The target is a protein kinase domain-containing protein from Gammaproteobacteria.

Target sequence: MDVTNAVGNSITTNLGDLEIVKFLGKGKSGYSYLAQNSEHQYVLKLMHYEPCAYYSFGDANKVELEVSAYKNLENSGIKIPKLLDVNIENNYLIKEYIDGNLVTELIVDDSLPDLCIEQVCGMSKALKLLGLNIDYFPDNFVLSNGILYYVDYEHNPYDEKWDLANWGLYYWANTKGMKAYKETKDPTQINECANSGVPIKLPFANTVNSWLRTYC

Starting minibinder sequence: SPSPYKQGRRNFLTEKVKSALSGDELDRAHDAGMNIAEAFRNGLSKSAFQADEEEIRSLFATEEDFDIFARLFDLIYNDFGPESFDLLRQ

Predicted starting complex, target first:
Amino acid sequence: MDVTNAVGNSITTNLGDLEIVKFLGKGKSGYSYLAQNSEHQYVLKLMHYEPCAYYSFGDANKVELEVSAYKNLENSGIKIPKLLDVNIENNYLIKEYIDGNLVTELIVDDSLPDLCIEQVCGMSKALKLLGLNIDYFPDNFVLSNGILYYVDYEHNPYDEKWDLANWGLYYWANTKGMKAYKETKDPTQINECANSGVPIKLPFANTVNSWLRTYC
Amino acid sequence: SPSPYKQGRRNFLTEKVKSALSGDELDRAHDAGMNIAEAFRNGLSKSAFQADEEEIRSLFATEEDFDIFARLFDLIYNDFGPESFDLLRQ
């Protein structure tokens, strides 16, 4: 099966036979798909390796790295998709599909509830106590039945430059810029410079400070 | 295209590398950075680097090139984590 174009294939797993129905996205380690049977939907992640031109160091499997990432976050107190099946031999894993509203869509529609801010601040507090940071960009979050999920396992050592308070919330506050960005693909609508990864801050300072005082 | 999180961290890493190396070392570090990024994309860990150091050293034409590679490896791995090596390639 071509891991870069898997829609339309079936896969046999510990969860039974699943039909791969939709491409969800590409990360650095693999390709994620919506996979389903007659009763349930799942996220299937198919790992992809790039060859090394000079030397194969191969001591770490990408599936094992993602399992380790899951275990580091599993008891952190934040909500993440459950890891449901792992296949090291065939280089895939299956995660819970979180059916809800993408936080970016809630921001764009000017319908972001305060409970999202409260819950992401709670995540930030819990992760900071463990010395951890996550990608707080709103694309990584889904609100499902009043519960906010971080829908990835990626995390890094805590760094205030990229944390929720100093970085992430400025994207969550920028409804107008996020809407323009999603419509036009112009990154200067949300960043200080194109592709800088530094959010526009000054117009949103009062909103972000109010959120921090109230919920963080 | 990469997320704002990856873009911002890549830009910060690039500036930190530039500040840690001399002008001559920066010219050589471009090639070393590309080799590091490919190695880590294919699973190089710190323990594997330490175990295979002699073989890795032999991939470089000079001891100075290897020393630049080893300094970049330590900077990136210890300060930013192994996932950050993909950021150098861009």

All structures and outcomes here were computed rather than measured, with each mutation judged by comparing predicted interfaces.

## Variant 1: Ala48 to leucine

Leucine in place of Ala48, in the binder's third helix, left predicted affinity about the same. The alanine had only grazed the target's Asp59, whereas leucine rested against target Phe57. The binder shifted, bringing its Ile36 onto that ring too, but the added contact brought no clear benefit and the starting design was kept.

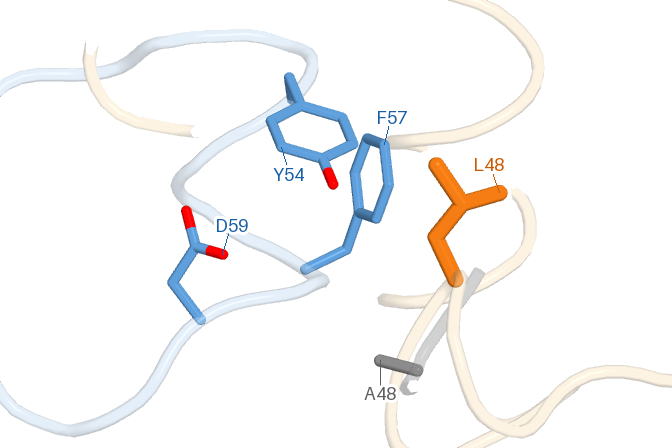
Leucine (orange) in place of the binder's Ala48 (gray), with target residues Tyr54, Phe57 and Asp59 in blue. Dashes in these pictures mark polar contacts in a single prediction; a bond that most other predictions lack is treated as absent in the text.

## Variant 2: Leu44 to arginine

Arginine in place of Leu44, in a binder loop, made a far better predicted binder. Leucine had lain against the target's Phe57, while arginine found no lasting partner. The binder repositioned so that its Ile36 and Phe40 met Phe57, with Phe40 also reaching target Ala53, although its Tyr5 gave up contacts with target Asn133, Ile134 and Asn156. The charged side chain may have helped indirectly by favoring this arrangement. This became the best design so far.

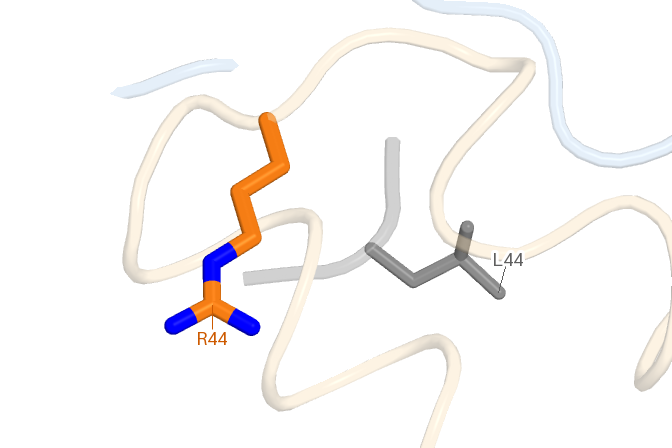
Arginine in place of Leu44, with the old binder laid onto the new pose.

## Variant 3: Phe40 to leucine

With leucine in place of Phe40, in the binder's second helix, expected affinity hardly moved. The position traded the target's Ala53 and Phe57 for Asp59. Elsewhere, binder Ala70 and Tyr77 met target Tyr55 and Cys52, respectively, while binder Asp74 left Ala53. These changes may have cancelled out, and the mutation was set aside.

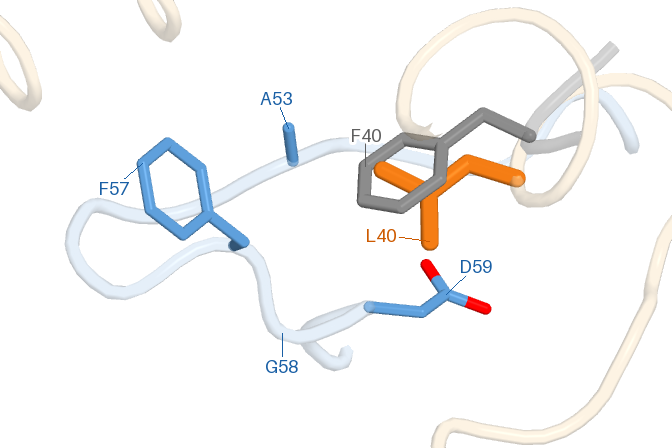
Leucine in place of Phe40, with target Ala53, Phe57, Gly58 and Asp59.

## Variant 4: Ser3 to histidine

Histidine in place of Ser3, in the binder's opening loop, was expected to reduce affinity sharply. Serine had formed a hydrogen bond with the target's Asp135, and histidine made no consistent contact. A small hydroxyl probably fits beside this carboxylate in a way that a bulky ring cannot. Serine stayed.

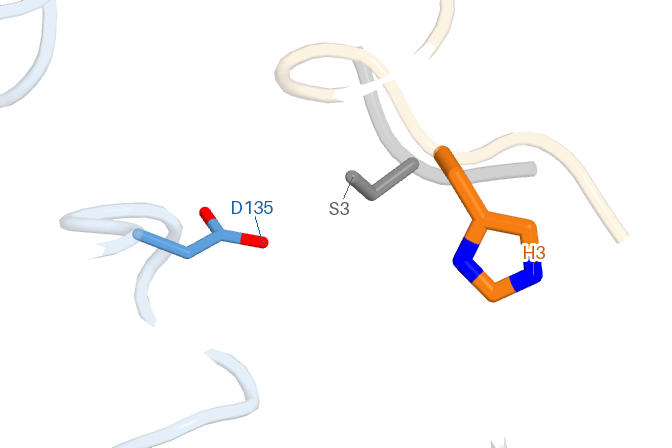
Histidine in place of Ser3, with target Asp135.

## Variant 5: Phe49 to leucine

Putting leucine in place of Phe49, in the binder's third helix, gave a poorer predicted binder. Both side chains touched the target's Phe57, so no lost partner explains the result. A broad aromatic face may simply suit that ring better than a smaller, branched side chain. Phenylalanine was retained.

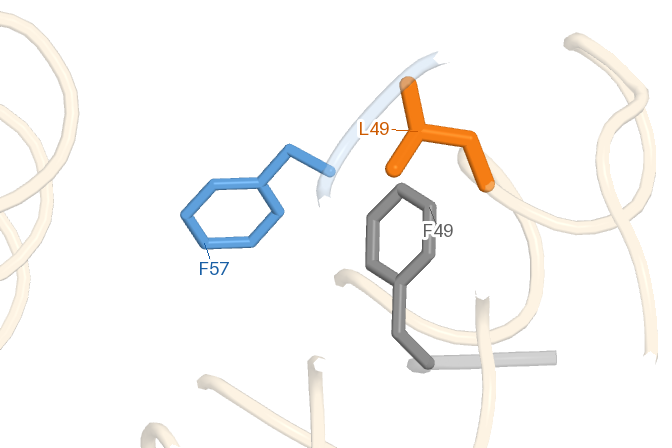
Leucine in place of Phe49 near target Phe57, with the old binder laid onto the new pose.

## Variant 6: Glu53 to arginine

Predicted binding was essentially unchanged by arginine in place of Glu53, also in the binder's third helix. Arginine leaned on the target's Phe57 as glutamate had, though binder Asn11 lost its hydrogen bond to the backbone of target Ser196. Tolerance of a charge reversal suggested that reach mattered more here than charge. The mutation was not carried forward.

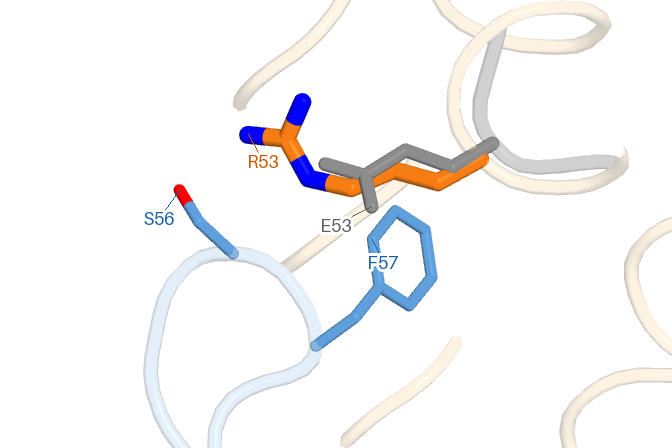
Arginine in place of Glu53, with target Ser56 and Phe57.

## Variant 7: Phe12 to aspartate

Aspartate in place of Phe12, in the binder's first helix, was expected to enhance affinity. It preserved contact with the target's Lys161 and Trp162 and added a salt bridge to the lysine, which plausibly outweighed repulsion from nearby target Asp159. Binder Ala70 and Arg71 also gained contact with target Tyr55 and Pro157, respectively, while binder Asn11 and Asp74 lost their links to target Ser196 and Ala53. Asp12 joined Arg44 in the best design so far.

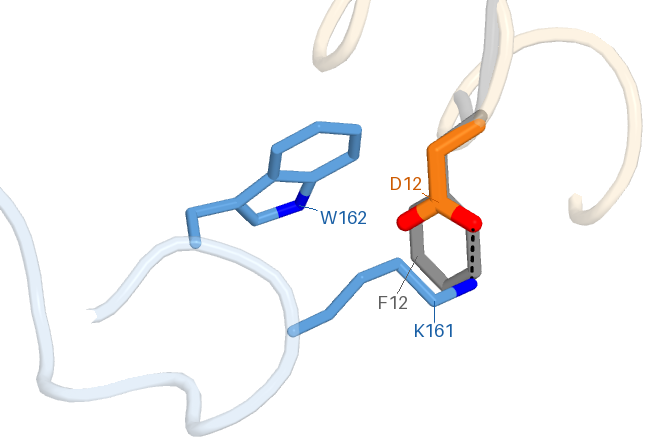
Aspartate in place of Phe12, with target Lys161 and Trp162.

## Variant 8: Gln50 to lysine

Lysine in place of Gln50, in the binder's third helix, made neither a better nor a poorer predicted binder. Neither residue engaged the target consistently, so the new charge presumably had little to act on. Glutamine remained.

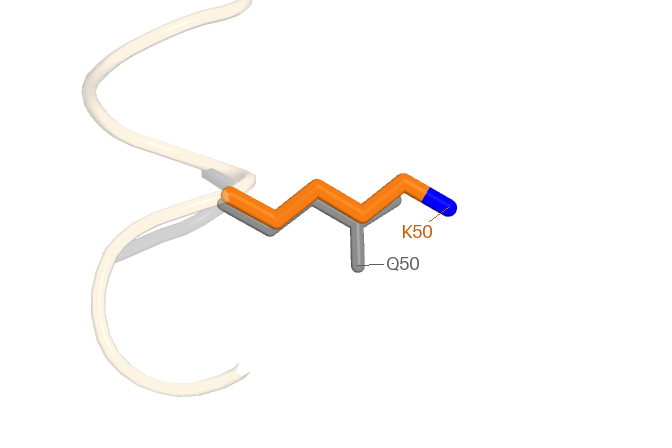
Lysine in place of the binder's Gln50.

## Variant 9: Arg9 to glutamate

The variant with glutamate in place of Arg9, in the binder's first helix, was a poorer predicted binder. Arginine had hydrogen-bonded to the target's Asn156 and lain against Trp162. Glutamate only brushed them, and binder Arg71 parted from target Pro157. Arginine's length and flat, positive tip probably suit this spot, since tryptophan rings interact well with cations. Arg9 was kept.

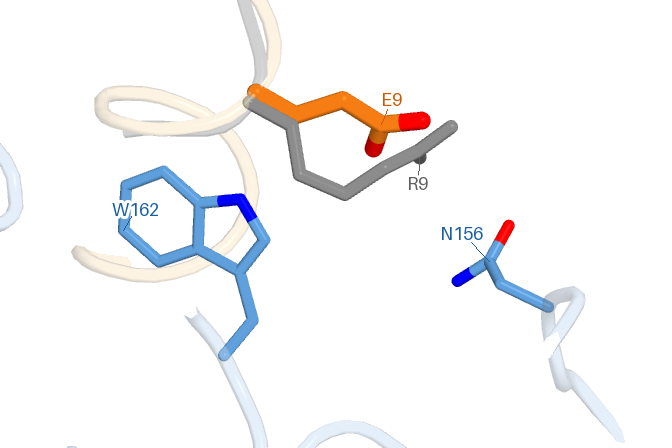
Glutamate in place of Arg9, with target Asn156 and Trp162.

## Variant 10: Arg71 to serine

Serine in place of Arg71, in the binder's fourth helix, had no clear effect on expected affinity. The short side chain gave up arginine's contacts with the target's Tyr55 and Pro157, while binder Lys46 gained a hydrogen bond to the backbone of target Ser56. Either that compensated or the arginine had contributed little. The best design so far stood.

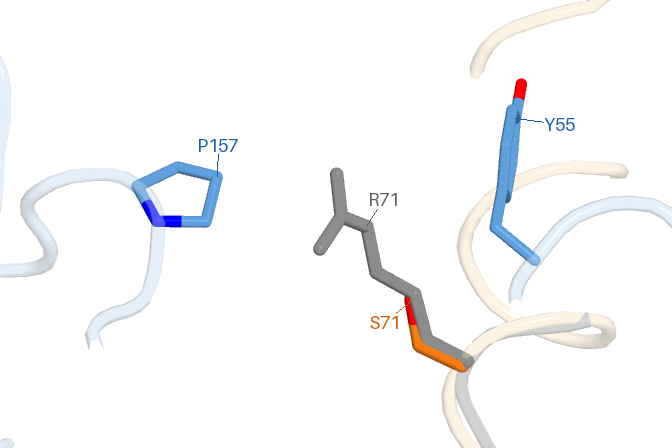
Serine in place of Arg71, with target Tyr55 and Pro157.

## Variant 11: Phe73 to glutamine

Modelled affinity held about level with glutamine in place of Phe73, in the binder's fourth helix. Phenylalanine had sat against the target's Ala53 and Phe57, whereas glutamine merely skimmed Tyr55. Binder Ile36, Phe40 and Phe69 also came away from Phe57. The contacts do not explain why these losses cost so little. The mutation was not adopted.

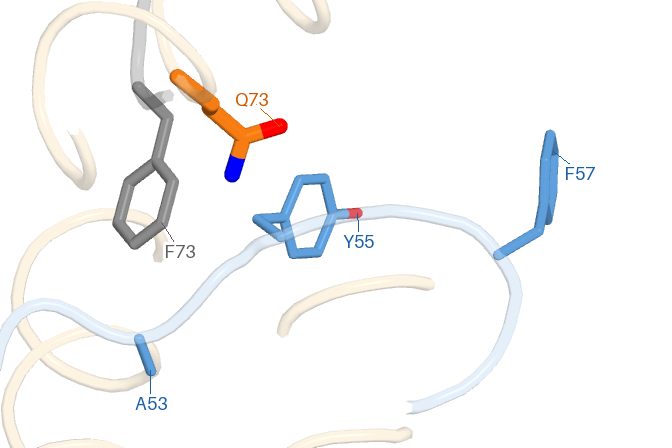
Glutamine in place of Phe73, with target Ala53, Tyr55 and Phe57.

## Variant 12: Ala70 to leucine

Leucine in place of Ala70, in the same binder helix, produced a comparable predicted binder. Contact moved from the target's Tyr55 to Phe57, and binder Asp74 formed a salt bridge with target Lys28. Exchanging one aromatic neighbor for another may have been an even trade, and alanine stayed.

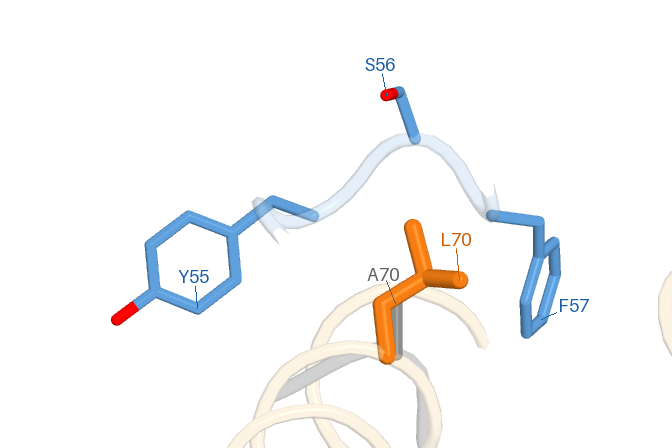
Leucine in place of Ala70, with target Tyr55, Ser56 and Phe57.

## Variant 13: Glu53 to aspartate

Aspartate in place of the binder's Glu53 was expected to reduce affinity greatly. With the same charge but one carbon fewer, it lost touch with the target's Phe57. The binder shifted, pulling its Phe40 off target Ala53 and Phe57 and its Ala70 off target Tyr55, although its Tyr5 and Gln7 gained hydrogen bonds to target Asn133 and Asn195. Since arginine had been tolerated, length looked like the important property. Glutamate was retained.

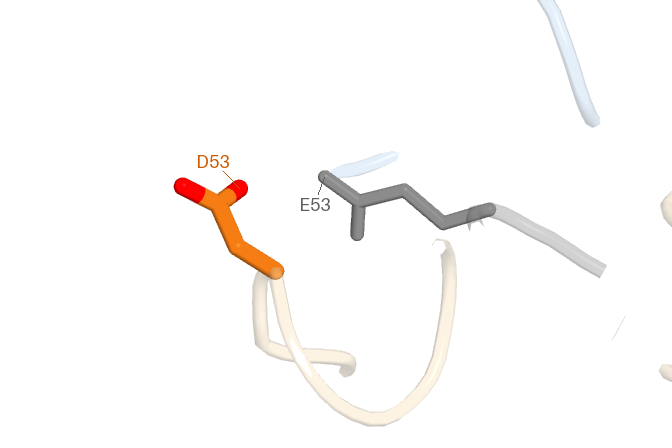
Aspartate in place of Glu53, with the old binder laid onto the new pose.

## Variant 14: Arg71 to methionine

Methionine in place of the binder's Arg71 left predicted binding much as it was. Like serine, it let go of the target's Tyr55 and Pro157. Other contacts appeared, including a salt bridge between binder Lys16 and target Asp159. Together, the serine and methionine variants suggested an undemanding position, and arginine was left there.

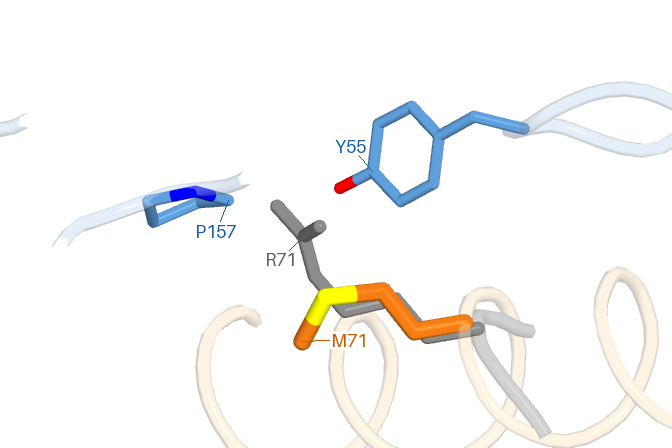
Methionine in place of Arg71, with target Tyr55 and Pro157.

## Variant 15: Phe69 to methionine

With methionine in place of Phe69, in its fourth helix, the design was a far poorer predicted binder. Phenylalanine had pressed against the target's Phe57, which methionine scarcely reached. The binder moved, gaining contacts through its Tyr5 and Arg9 but losing others through its Phe40, Glu53 and Ala70. The rigid ring may brace this face of the binder as flexible methionine cannot. Phe69 stayed.

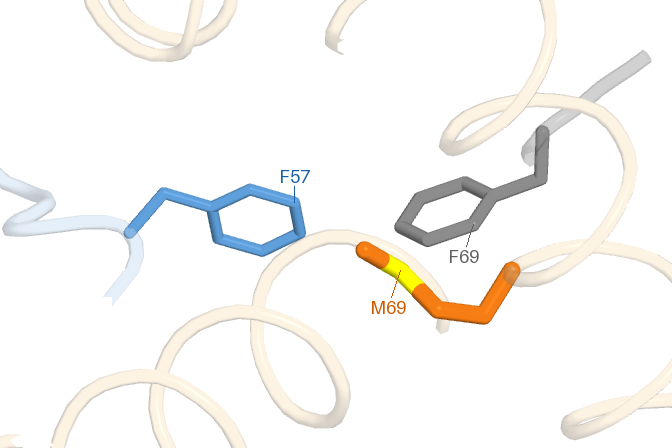
Methionine in place of Phe69 near target Phe57, with the old binder laid onto the new pose.

## Variant 16: Phe40 to leucine, alongside Asp12

Leucine in place of the binder's Phe40, now in a design carrying Asp12, was expected to enhance affinity. It again exchanged the target's Phe57 for Asp59, but this time held on to Ala53, and binder Tyr5 regained its hydrogen bond to target Asn133. The same mutation had been neutral alongside Phe12, so its value appeared to depend on how the rest of the binder sat. Leu40 was added to the best design so far.

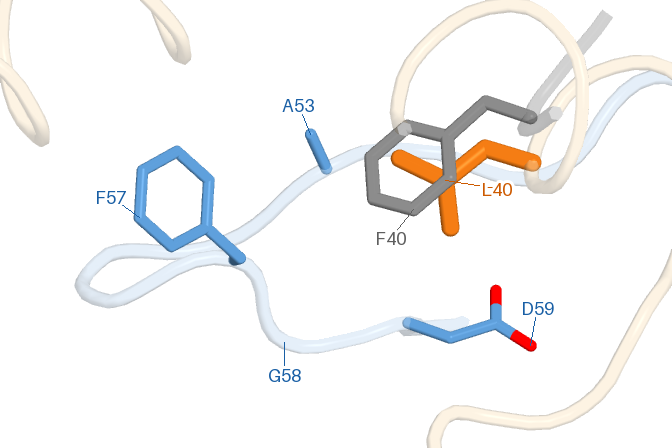
Leucine in place of Phe40, shown with target Ala53, Phe57, Gly58 and Asp59.

## Variant 17: Asn78 to tyrosine

Tyrosine in place of Asn78, in the binder's fourth helix, yielded a poorer predicted binder. Asparagine had hydrogen-bonded to the backbone of the target's Ala53, while tyrosine settled against target Lys28 and Cys52 instead. The larger surface apparently did not repay the loss of a well-placed polar bond, and asparagine was kept.

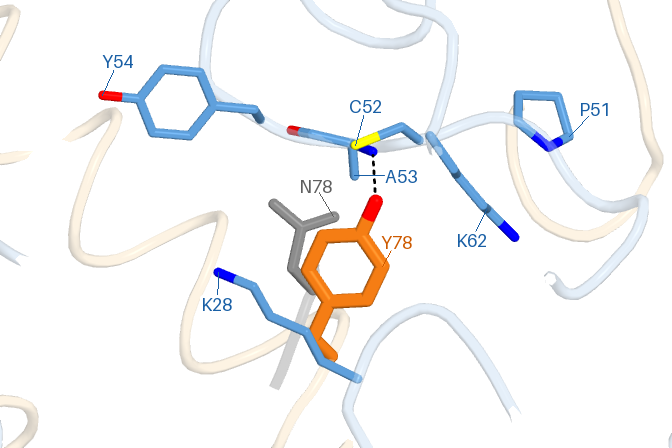
Tyrosine in place of Asn78, with target Lys28, Pro51, Cys52, Ala53, Tyr54 and Lys62.

## Variant 18: Glu53 to aspartate, alongside Leu40

Aspartate in place of the binder's Glu53, this time with Leu40 present, was expected to reduce affinity steeply. It touched the target's Tyr54 instead of Phe57. Binder Ile36 made the same switch, binder Phe69 left Phe57, and binder Phe73 left target Ala53. Once more, the shorter side chain seemed unable to support the arrangement around Phe57, and the mutation was dropped.

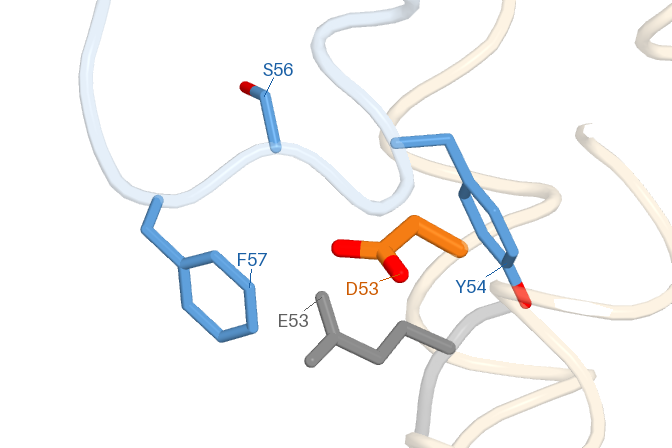
Aspartate in place of Glu53, with target Tyr54, Ser56 and Phe57.

## The resulting design

The best design overall was variant 16, with aspartate in place of Phe12, leucine in place of Phe40 and arginine in place of Leu44. It was a far better predicted binder than the starting design, and its interface was modelled with confidence.

Final sequence: SPSPYKQGRRNDLTEKVKSALSGDELDRAHDAGMNIAEALRNGRSKSAFQADEEEIRSLFATEEDFDIFARLFDLIYNDFGPESFDLLRQ

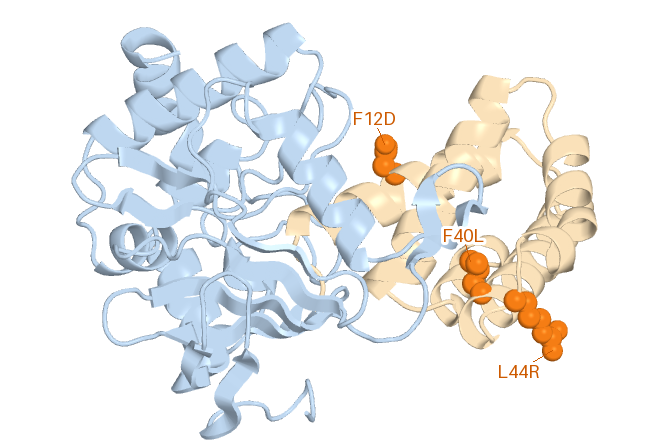
The final complex, with the target in pale blue, the binder in pale orange and the side chains that differ from the start as orange spheres.

## What this target wants from a binder

The predictions favored a largely hydrophobic cradle for the target's Phe57, formed by binder Ile36, Phe49, Glu53, Ile56, Phe66, Phe69 and Phe73. Within it, they preferred aromatic rings at positions 49 and 69 and a long side chain, of either charge, at 53. They also favored asparagine at binder position 78 to bond with the target backbone, arginine over leucine at 44, and leucine at 40 once Asp12 was present.

Near the binder's N-terminus, the predictions favored matched polar groups: a small hydroxyl at position 3 for target Asp135, arginine at 9 beside target Trp162, and aspartate at 12 for target Lys161. Binder Pro4, Tyr5 and Lys6 also engaged the target but were never varied.

The changes to avoid, by these predictions, were a bulky ring at binder position 3 or 78, a negative charge at 9, a shorter side chain at 53 and loss of the ring at 49 or 69. The mutations tried at 48, 50, 70, 71 and 73 made little difference, even when they added contact with the target's Phe57.